User: The surface in question is a patch of strands and loops on a PqqD family protein from Alphaproteobacteria, with an acidic loop beside a greasy stretch. An antibody Fv, made of HC and LC, covers it. Residues are numbered straight along each chain.

Target: MVERSVGPSATVVRNDEVLAAVVDGELVLMSVEQGLYFGLDPIGADIWRRMETAVRVSDLCACLVADYDGDPMQIERDVLDLLGRMADRKLVSVTE

Starting Fv: VH: QVQLVQSGPEVKKPGTSMKISCKASGFTLTNYFVQWVRQARGQRLEWIGWIKFKDGKTNYAQKFQERVTITRDMSTSTAYMELSSLRSEDTAVYYCAAFNLNSPEKLYWGQGTLVTVSS VL: DIQMTQSPSSLSASVGDRVTITCRASQSIGIILNWYQQKPGRAPKLLIYAASSLQSGVPSRFSGSGSGTDFTLTISSLQPEDFATYYCQQIFGSPYTFGQGTKLEIK

This is the structural model for those sequences.
Amino acid sequence: MVERSVGPSATVVRNDEVLAAVVDGELVLMSVEQGLYFGLDPIGADIWRRMETAVRVSDLCACLVADYDGDPMQIERDVLDLLGRMADRKLVSVTE
Amino acid sequence: QVQLVQSGPEVKKPGTSMKISCKASGFTLTNYFVQWVRQARGQRLEWIGWIKFKDGKTNYAQKFQERVTITRDMSTSTAYMELSSLRSEDTAVYYCAAFNLNSPEKLYWGQGTLVTVSS
Amino acid sequence: DIQMTQSPSSLSASVGDRVTITCRASQSIGIILNWYQQKPGRAPKLLIYAASSLQSGVPSRFSGSGSGTDFTLTISSLQPEDFATYYCQQIFGSPYTFGQGTKLEIK
Repeated sequence: MVERSVGPSATVVRNDEVLAAVVDGELVLMSVEQGLYFGLDPIGADIWRRMETAVRVSDLCACLVADYDGDPMQIERDVLDLLGRMADRKLVSVTE
Repeated sequence: QVQLVQSGPEVKKPGTSMKISCKASGFTLTNYFVQWVRQARGQRLEWIGWIKFKDGKTNYAQKFQERVTITRDMSTSTAYMELSSLRSEDTAVYYCAAFNLNSPEKLYWGQGTLVTVSS
Repeated sequence: DIQMTQSPSSLSASVGDRVTITCRASQSIGIILNWYQQKPGRAPKLLIYAASSLQSGVPSRFSGSGSGTDFTLTISSLQPEDFATYYCQQIFGSPYTFGQGTKLEIK
């Protein structure tokens, strides 16, 4: 059962039933009812903010490549990994 | 001038129903939950339920489940709460509050509506 | 239902004092807790969200701490305008219950 794979062609958006708050300078996400804690570094927090409305993962990656100094392939890899971990915890909603 | 504006005070007889409106002014409720809370004189705040404005999903405290209905009108950015079979112990100030879990600092309260239930 | 118990129910303090109000949940709620200030005839005002995050426009003398079941609101240097009743609320699970309140009186 492959329910957690998030690829470049998927569309992602924040789950609106997730609490998000800044604690000690870090964005903390908490799934209501599950009580799960998920911390985001500054780049992860930026990714979270960009998902306020539905966005295609490939477009998200392109925006981050344009905005950050880093290896484009490494940025894409890191974004896909983060989104996969977030989808596994139901912090984002994914549509193919 | 961002605010929630509630309908005015009501005096009701036992056994009747009341319905309070809660209208967003200066913003829209699309990405908000609207909760309803009441406070009888000298008592703690008591949570009644919420509506998720985007899709109309509701959640009610079990105490009120059989008597409360929370609805919304997306075109006017207005939420409503109706409480039926009123009793004297339903006398309270009723508040609405709009909140966004993704942005919990975005929390707005209505001014409150006094509902008095007496014969 | 998740019960929220505040302590103390009331207290008196002088301007400049450090004041601590506690809130205990009957089960773990993580950090999903708000603190409110309420003055007579007014709707509650949000002070602290997510247990420790200060709301914009709230003076920095207010702070919140805690996680799990035990939470604290602290006023580091009490001011005359701080007399009010203070409430905690959990929004972890329905119904989103409030504590019974703490009435703070200024000497």

How does the starting design hold this patch?

Reply: HC Lys52, Lys54 and Lys57, all in CDR-H2, form salt bridges with the acidic pair, target Asp16 and Glu17. In CDR-H3, HC Leu101 rests against target Glu17 and Leu19, and its backbone hydrogen-bonds to the backbone of target Ala20. Next to it, the side chain of HC Asn102 hydrogen-bonds to target Arg14 and to the backbone of target Asn15 and Val18, while HC Pro104 covers target Leu19 and Ala20. On the other side, LC Ile32 sits on target Leu19 and Met30, LC Ser53 hydrogen-bonds to the backbone of target Val22, and LC Phe92 touches target Gly35. The structures, and the effect of every change, are inferred from a prediction model's view of the interface; nothing here is a laboratory measurement.

User: The first round puts asparagine in place of LC Ile32, in CDR-L1. What happens?

Reply: The substitution is predicted to bind much worse, so the parent sequence stays. Isoleucine lies against target Leu19 and Met30; with asparagine, the model finds no dependable placement for the binder. A likely reason is that a polar side chain is a poor partner for two greasy ones.

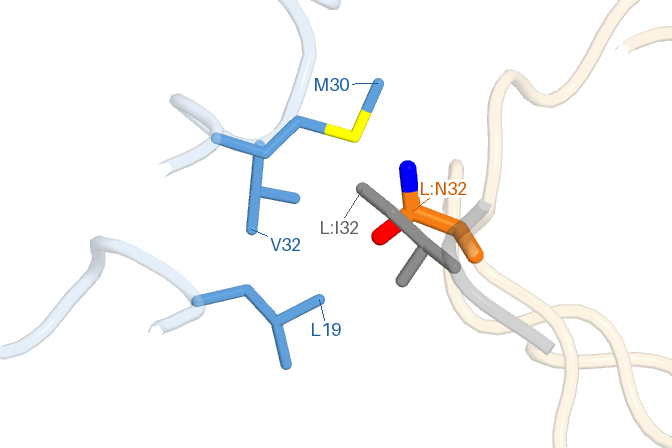
LC asparagine in place of Ile32, laid onto the earlier pose, with the old side chain gray, the new one orange and target Leu19, Met30 and Val32 blue. Here and below, any dashes link polar atoms that lie close in one sampled model; the text follows the consensus of the predictions, so the two can differ.

User: Next is isoleucine in place of HC Asn102, in CDR-H3.

Reply: This one is expected to hurt, and the parent sequence is kept. Asparagine's hydrogen bonds to target Arg14, Asn15 and Val18 are gone. The binder is placed differently, with isoleucine against target Phe38 and Gly39. Isoleucine's side chain cannot hydrogen-bond, which probably costs it the original site.

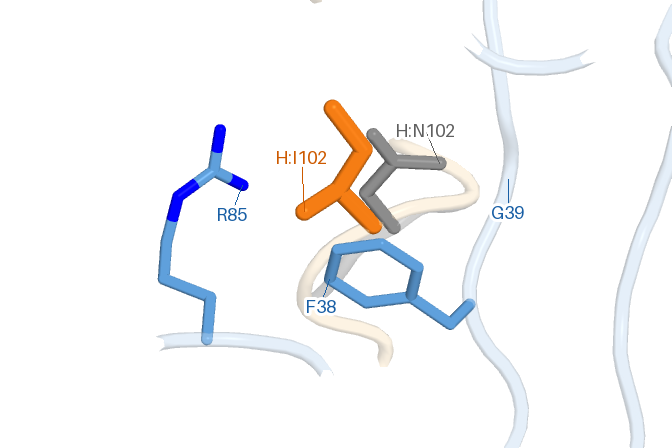
HC isoleucine in place of Asn102, with the old binder laid onto the new pose, near target Phe38, Gly39 and Arg85.

User: What about serine in place of HC Asn31, in CDR-H1?

Reply: It is predicted to bind better, and it becomes part of the parent sequence. The contacts don't explain why: neither asparagine nor serine holds the target steadily here, and the one listed change elsewhere is a loss, LC Ile32 coming away from target Met30.

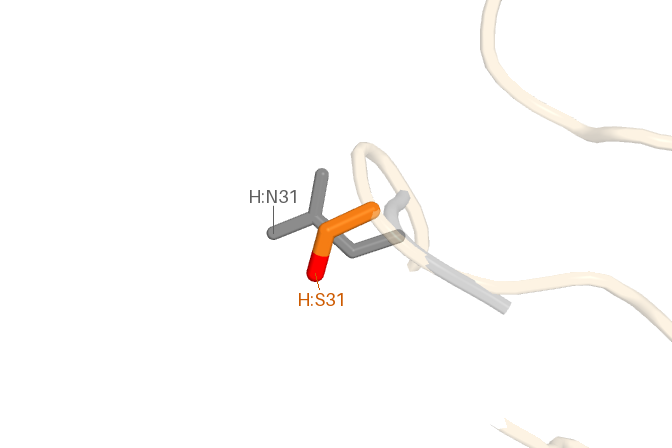
HC serine in place of Asn31, with no target residue close enough to be drawn.

User: Then two substitutions together: serine in place of HC Asn102, and leucine in place of LC Ser53, in CDR-L2.

Reply: The pair is predicted to bind much worse, and the parent sequence is unchanged. Asparagine bonds to target Arg14 and to the backbone of target Asn15 and Val18, while LC Ser53 only grazes target Val22. The model gives the double variant no reliable placement. Losing asparagine's bonds may matter more, but this round cannot separate the two.

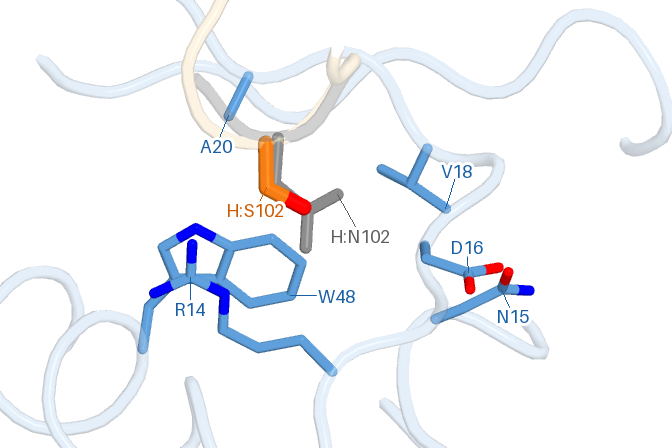
HC serine in place of Asn102, laid onto the earlier pose, near target Arg14, Asn15, Asp16, Val18, Ala20 and Trp48.

User: And lysine in place of HC Leu101, in CDR-H3?

Reply: Much worse binding is predicted, so the parent sequence stands. Leucine rests on target Glu17 and Leu19, and its backbone bonds to target Ala20; with lysine, no trustworthy pose emerges. Despite the acidic neighbor, a charged side chain probably suits the greasy contact with Leu19 badly.

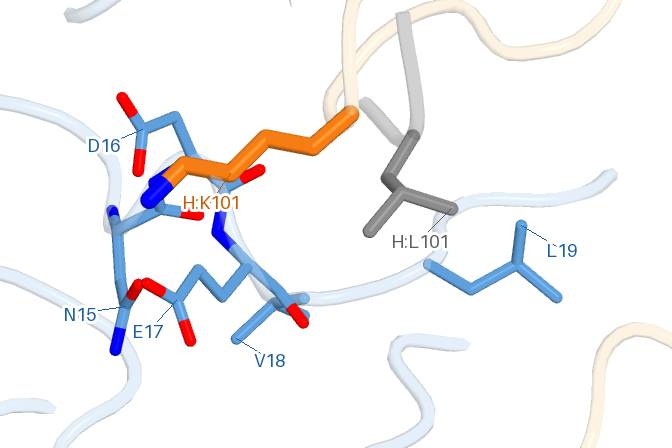
HC lysine in place of Leu101, laid onto the earlier pose, near target Asn15, Asp16, Glu17, Val18 and Leu19.

User: The same lysine in place of HC Leu101 comes up again, now with arginine in place of LC Gly30, in CDR-L1.

Reply: Together they are expected to hurt badly, and the parent sequence remains. The binder shifts. The backbone at HC 101 now bonds to target Gly39 instead of Ala20, and LC arginine lies against target Met30, where glycine only brushed target Tyr37. HC Lys54 loses its salt bridge with target Asp16, and HC Asn102 loses its bonds to Arg14 and Val18. Lysine fares as badly by itself, though arginine's share is unknown.

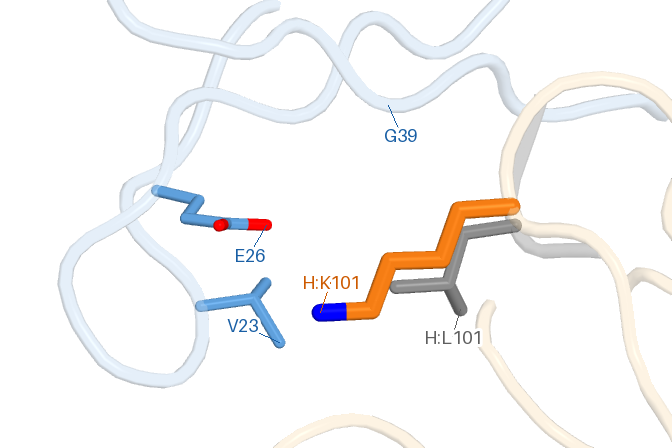
HC lysine in place of Leu101, with the old binder laid onto the new pose, near target Val23, Glu26 and Gly39.

User: How does arginine in place of HC Lys106, in CDR-H3, do?

Reply: Hardly any difference is predicted, and the parent sequence is retained. Lysine only skims target Glu52, whereas arginine forms a salt bridge with it. LC Ile32 also regains target Met30, but HC Asn102 loses its bond to target Arg14. Those gains and that loss may roughly cancel.

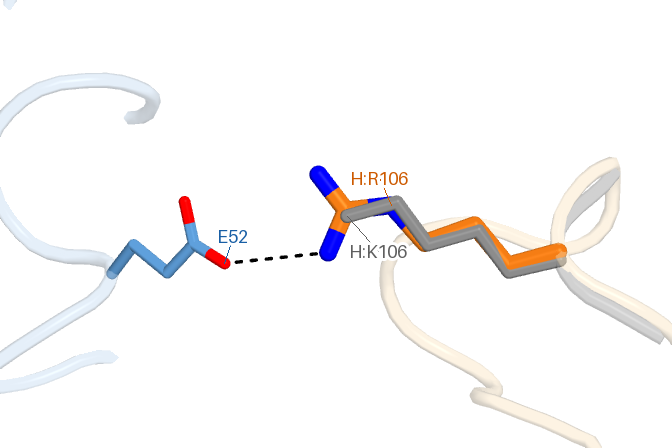
HC arginine in place of Lys106, beside target Glu52.

User: Now tyrosine in place of LC Ser53.

Reply: It is predicted to bind much worse, so the parent sequence holds. On paper the contacts improve: serine only grazes target Val22, while tyrosine's side chain bonds to the backbone of target Val22 and Val23 and lies against both. HC Phe33 also reaches target Glu17, though LC Phe92 leaves target Val32. That single loss hardly accounts for so large a drop. Tyrosine's bulk may be the problem, but the contacts don't show it.

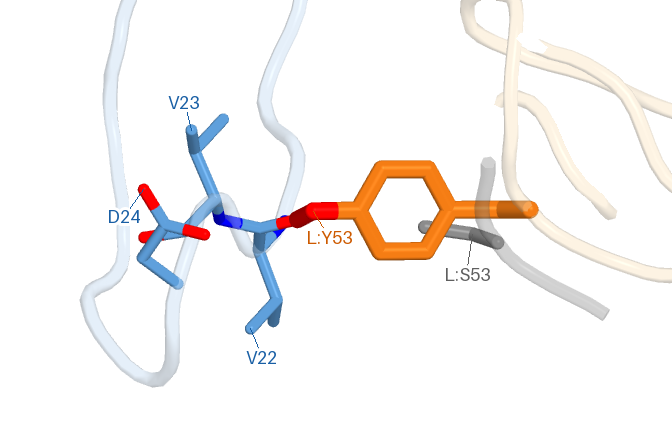
LC tyrosine in place of Ser53, near target Val22, Val23 and Asp24.

User: What does phenylalanine do in place of HC Leu101?

Reply: This substitution is expected to help, and it joins the parent sequence. The backbone bond to target Ala20 survives. The side chain moves from target Glu17 and Leu19 to Asp16 and Glu17, and HC Phe33 now rests on the same acidic pair. A larger, aromatic side chain plausibly covers more of this loop.

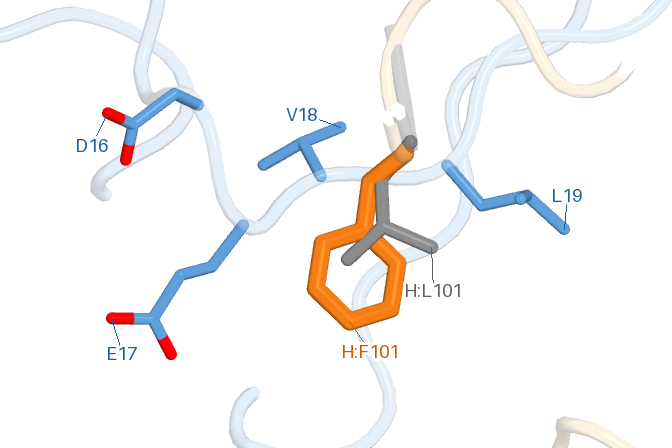
HC phenylalanine in place of Leu101, near target Asp16, Glu17, Val18 and Leu19.

User: Another pair follows: valine in place of HC Phe101, and leucine in place of HC Pro104, also in CDR-H3.

Reply: Much worse binding is predicted, and the parent sequence is not replaced. Phenylalanine covers target Asp16 and Glu17, and proline sits on Leu19 and Ala20; the double variant gets no dependable pose. Valine is smaller and not aromatic, which may cost coverage, but proline's loss could matter too.

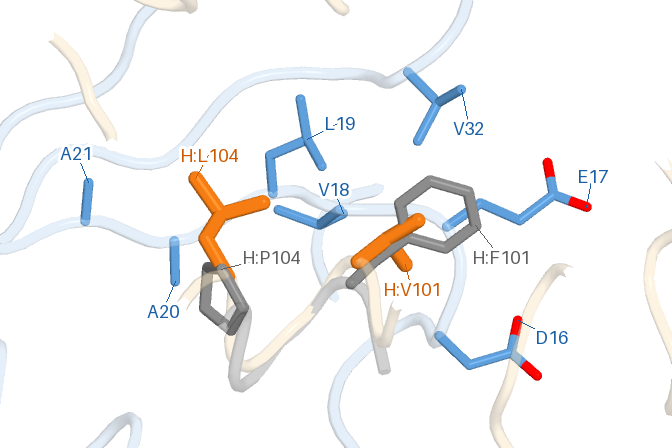
HC valine in place of Phe101 and leucine in place of Pro104, near target Asp16, Glu17, Val18, Leu19, Ala20, Ala21 and Val32.

User: Back in CDR-L1, methionine replaces LC Ile32.

Reply: The prediction barely moves, and the parent sequence carries on. Methionine keeps target Leu19 and Met30 and adds Val32, while LC Ile31 gains Leu19. Against that, HC Lys54 drops its salt bridge with target Asp16. Both side chains are greasy, which probably explains why the swap is tolerated.

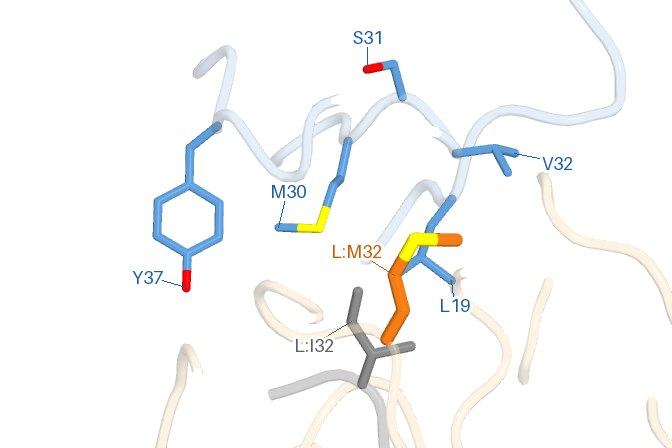
LC methionine in place of Ile32, near target Leu19, Met30, Ser31, Val32 and Tyr37.

User: What of threonine in place of LC Phe92, in CDR-L3?

Reply: Binding is predicted to be about the same, so the parent sequence is kept. Phenylalanine lies on target Val32, which threonine only just meets, and HC Pro104 lets go of target Leu19. The aromatic contact at LC 92 seems to contribute little.

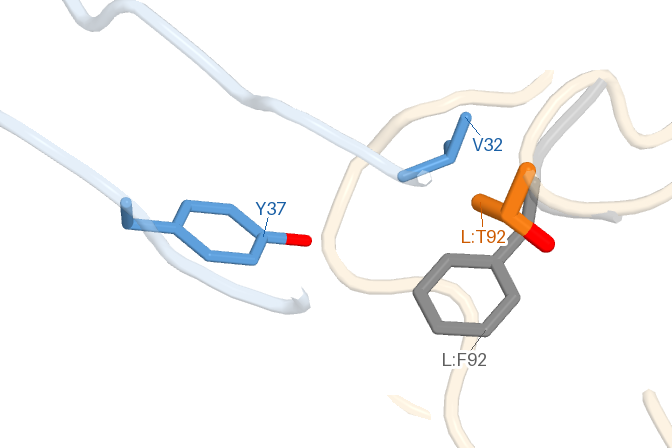
LC threonine in place of Phe92, near target Val32 and Tyr37.

User: The next round combines asparagine in place of LC Ser53 with histidine in place of LC Phe92.

Reply: The pair is predicted to bind better, and both substitutions enter the parent sequence. Asparagine's side chain hydrogen-bonds to the backbone of target Val22, which serine only grazed. Histidine, like threonine before it, mostly gives up target Val32. The new polar bond is a plausible source of the gain, but neither substitution is tested alone.

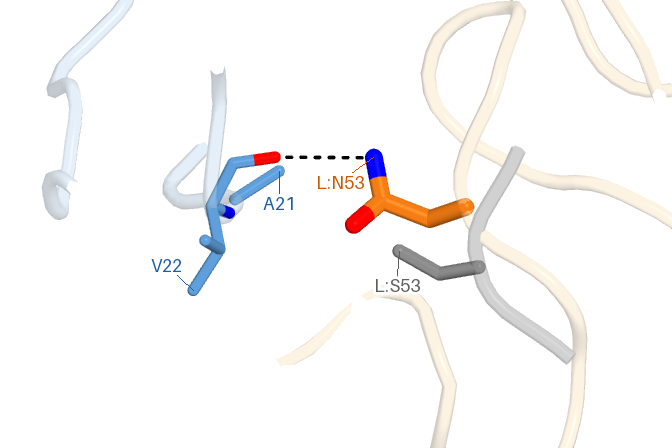
LC asparagine in place of Ser53, near target Ala21 and Val22.

User: Then valine in place of HC Lys54, in CDR-H2, together with isoleucine in place of HC Phe101.

Reply: Together they are expected to hurt badly, and the parent sequence stays put. Lysine pairs with target Asp16; phenylalanine covers Asp16, Glu17 and Leu19. The model cannot place the double variant with confidence. Valine has no charge to offer Asp16, and that may contribute, but the round doesn't divide the blame.

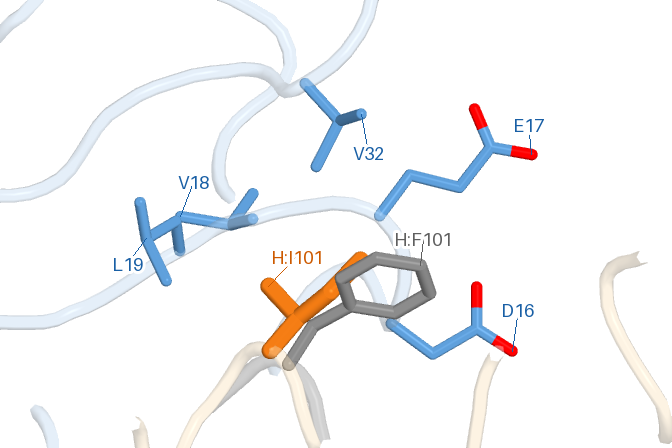
HC isoleucine in place of Phe101, near target Asp16, Glu17, Val18, Leu19 and Val32.

User: And asparagine in place of HC Phe101?

Reply: It is predicted to bind worse, leaving the parent sequence as it was. Asparagine still touches target Glu17 and Leu19, keeps the backbone bond to Ala20, and adds a side-chain bond to the backbone of Asp16. HC Asn102 also meets target Trp48. The likely cost is phenylalanine's broader, aromatic cover, which one extra polar bond doesn't repay.

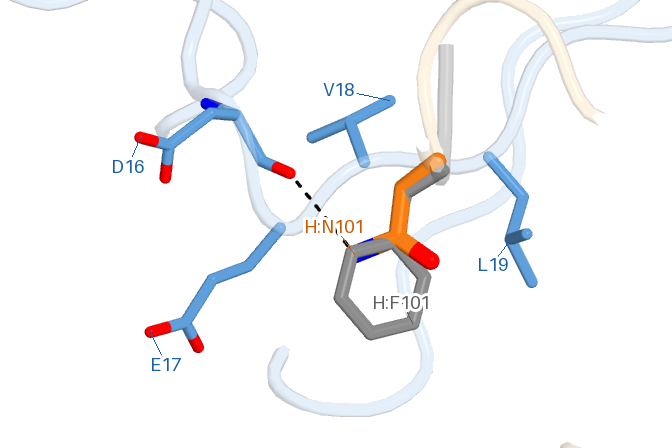
HC asparagine in place of Phe101, near target Asp16, Glu17, Val18 and Leu19.

User: Next, aspartate in place of HC Asn102, with histidine in place of LC Tyr49, in the framework.

Reply: Much worse binding is predicted, and the parent sequence is retained. Aspartate gains a salt bridge with target Arg14 and keeps the backbone-to-backbone bond with Val18, but asparagine's side-chain bonds to the backbone of Asn15 and Val18 disappear. HC Phe101 also leaves target Asp16. Negative charge near the acidic loop may be unwelcome. LC 49 has no steady contact either way, yet its part can't be ruled out.

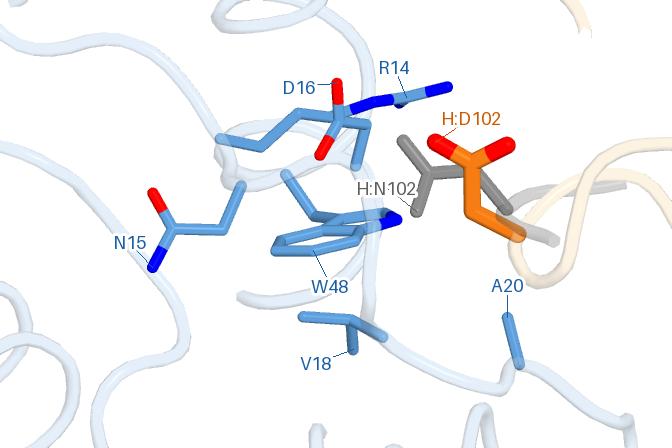
HC aspartate in place of Asn102, near target Arg14, Asn15, Asp16, Val18, Ala20 and Trp48.

User: Finally, serine in place of HC Asn102, this time alone.

Reply: By itself it is predicted to bind much worse, so the parent sequence does not change. Serine keeps both bonds to target Val18, one from its backbone and one from its side chain, but loses Asn15. HC Lys52 also touches target Asp16 less. Serine's shorter side chain probably can't serve both places at once.

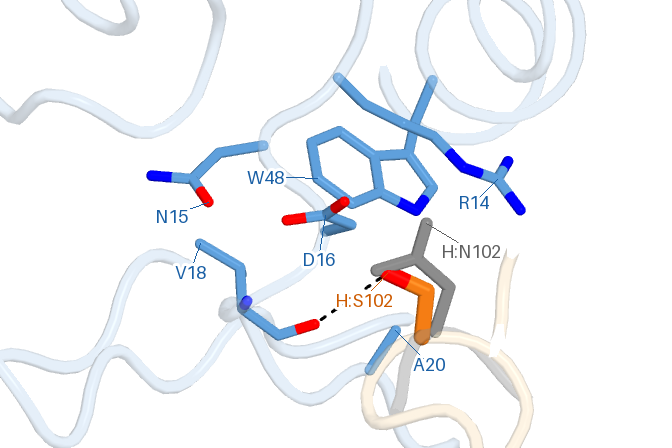
HC serine in place of Asn102, near target Arg14, Asn15, Asp16, Val18, Ala20 and Trp48.

User: So which sequence comes out best, and what does this target want from a binder?

Reply: The best is the parent sequence from the asparagine and histidine round. It carries HC Ser31, HC Phe101, LC Asn53 and LC His92, and is predicted to bind much better than the starting design.

Best Fv: VH: QVQLVQSGPEVKKPGTSMKISCKASGFTLTSYFVQWVRQARGQRLEWIGWIKFKDGKTNYAQKFQERVTITRDMSTSTAYMELSSLRSEDTAVYYCAAFNFNSPEKLYWGQGTLVTVSS VL: DIQMTQSPSSLSASVGDRVTITCRASQSIGIILNWYQQKPGRAPKLLIYAASNLQSGVPSRFSGSGSGTDFTLTISSLQPEDFATYYCQQIHGSPYTFGQGTKLEIK

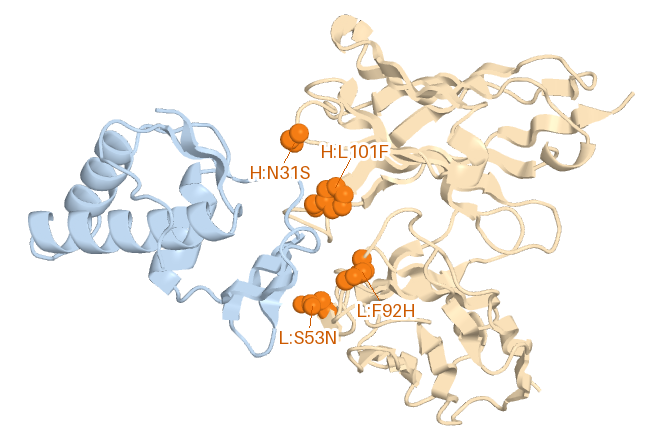
The whole final complex, with the target pale blue, the binder pale orange and the side chains that differ from the start as orange spheres.

For the acidic loop, the predictions favor positive charge in CDR-H2: HC Lys52, Lys54 and Lys57 pair with target Asp16 and Glu17. That rests on the contacts, since Lys54 is changed only alongside another residue and the other two never are.

HC 101 favors a large aromatic side chain. Phenylalanine beats leucine, lysine and asparagine fall short, and valine and isoleucine fail only in pairs. HC 102 favors asparagine, whose side chain bonds to the backbone of target Asn15 and Val18. Serine and isoleucine each lose alone; aspartate loses in a pair.

LC 32 wants a greasy side chain over target Leu19 and Met30: isoleucine and methionine do equally well, and asparagine is best avoided. At LC 53, asparagine looks promising beside target Val22, though it arrives with histidine at LC 92; tyrosine is a poor choice. LC 92 and HC 106 look tolerant. Serine at HC 31 helps for reasons the contacts don't reveal.

The broader lesson is that an added contact is no guarantee: tyrosine at LC 53 and asparagine at HC 101 both gain hydrogen bonds, and both are predicted to bind worse.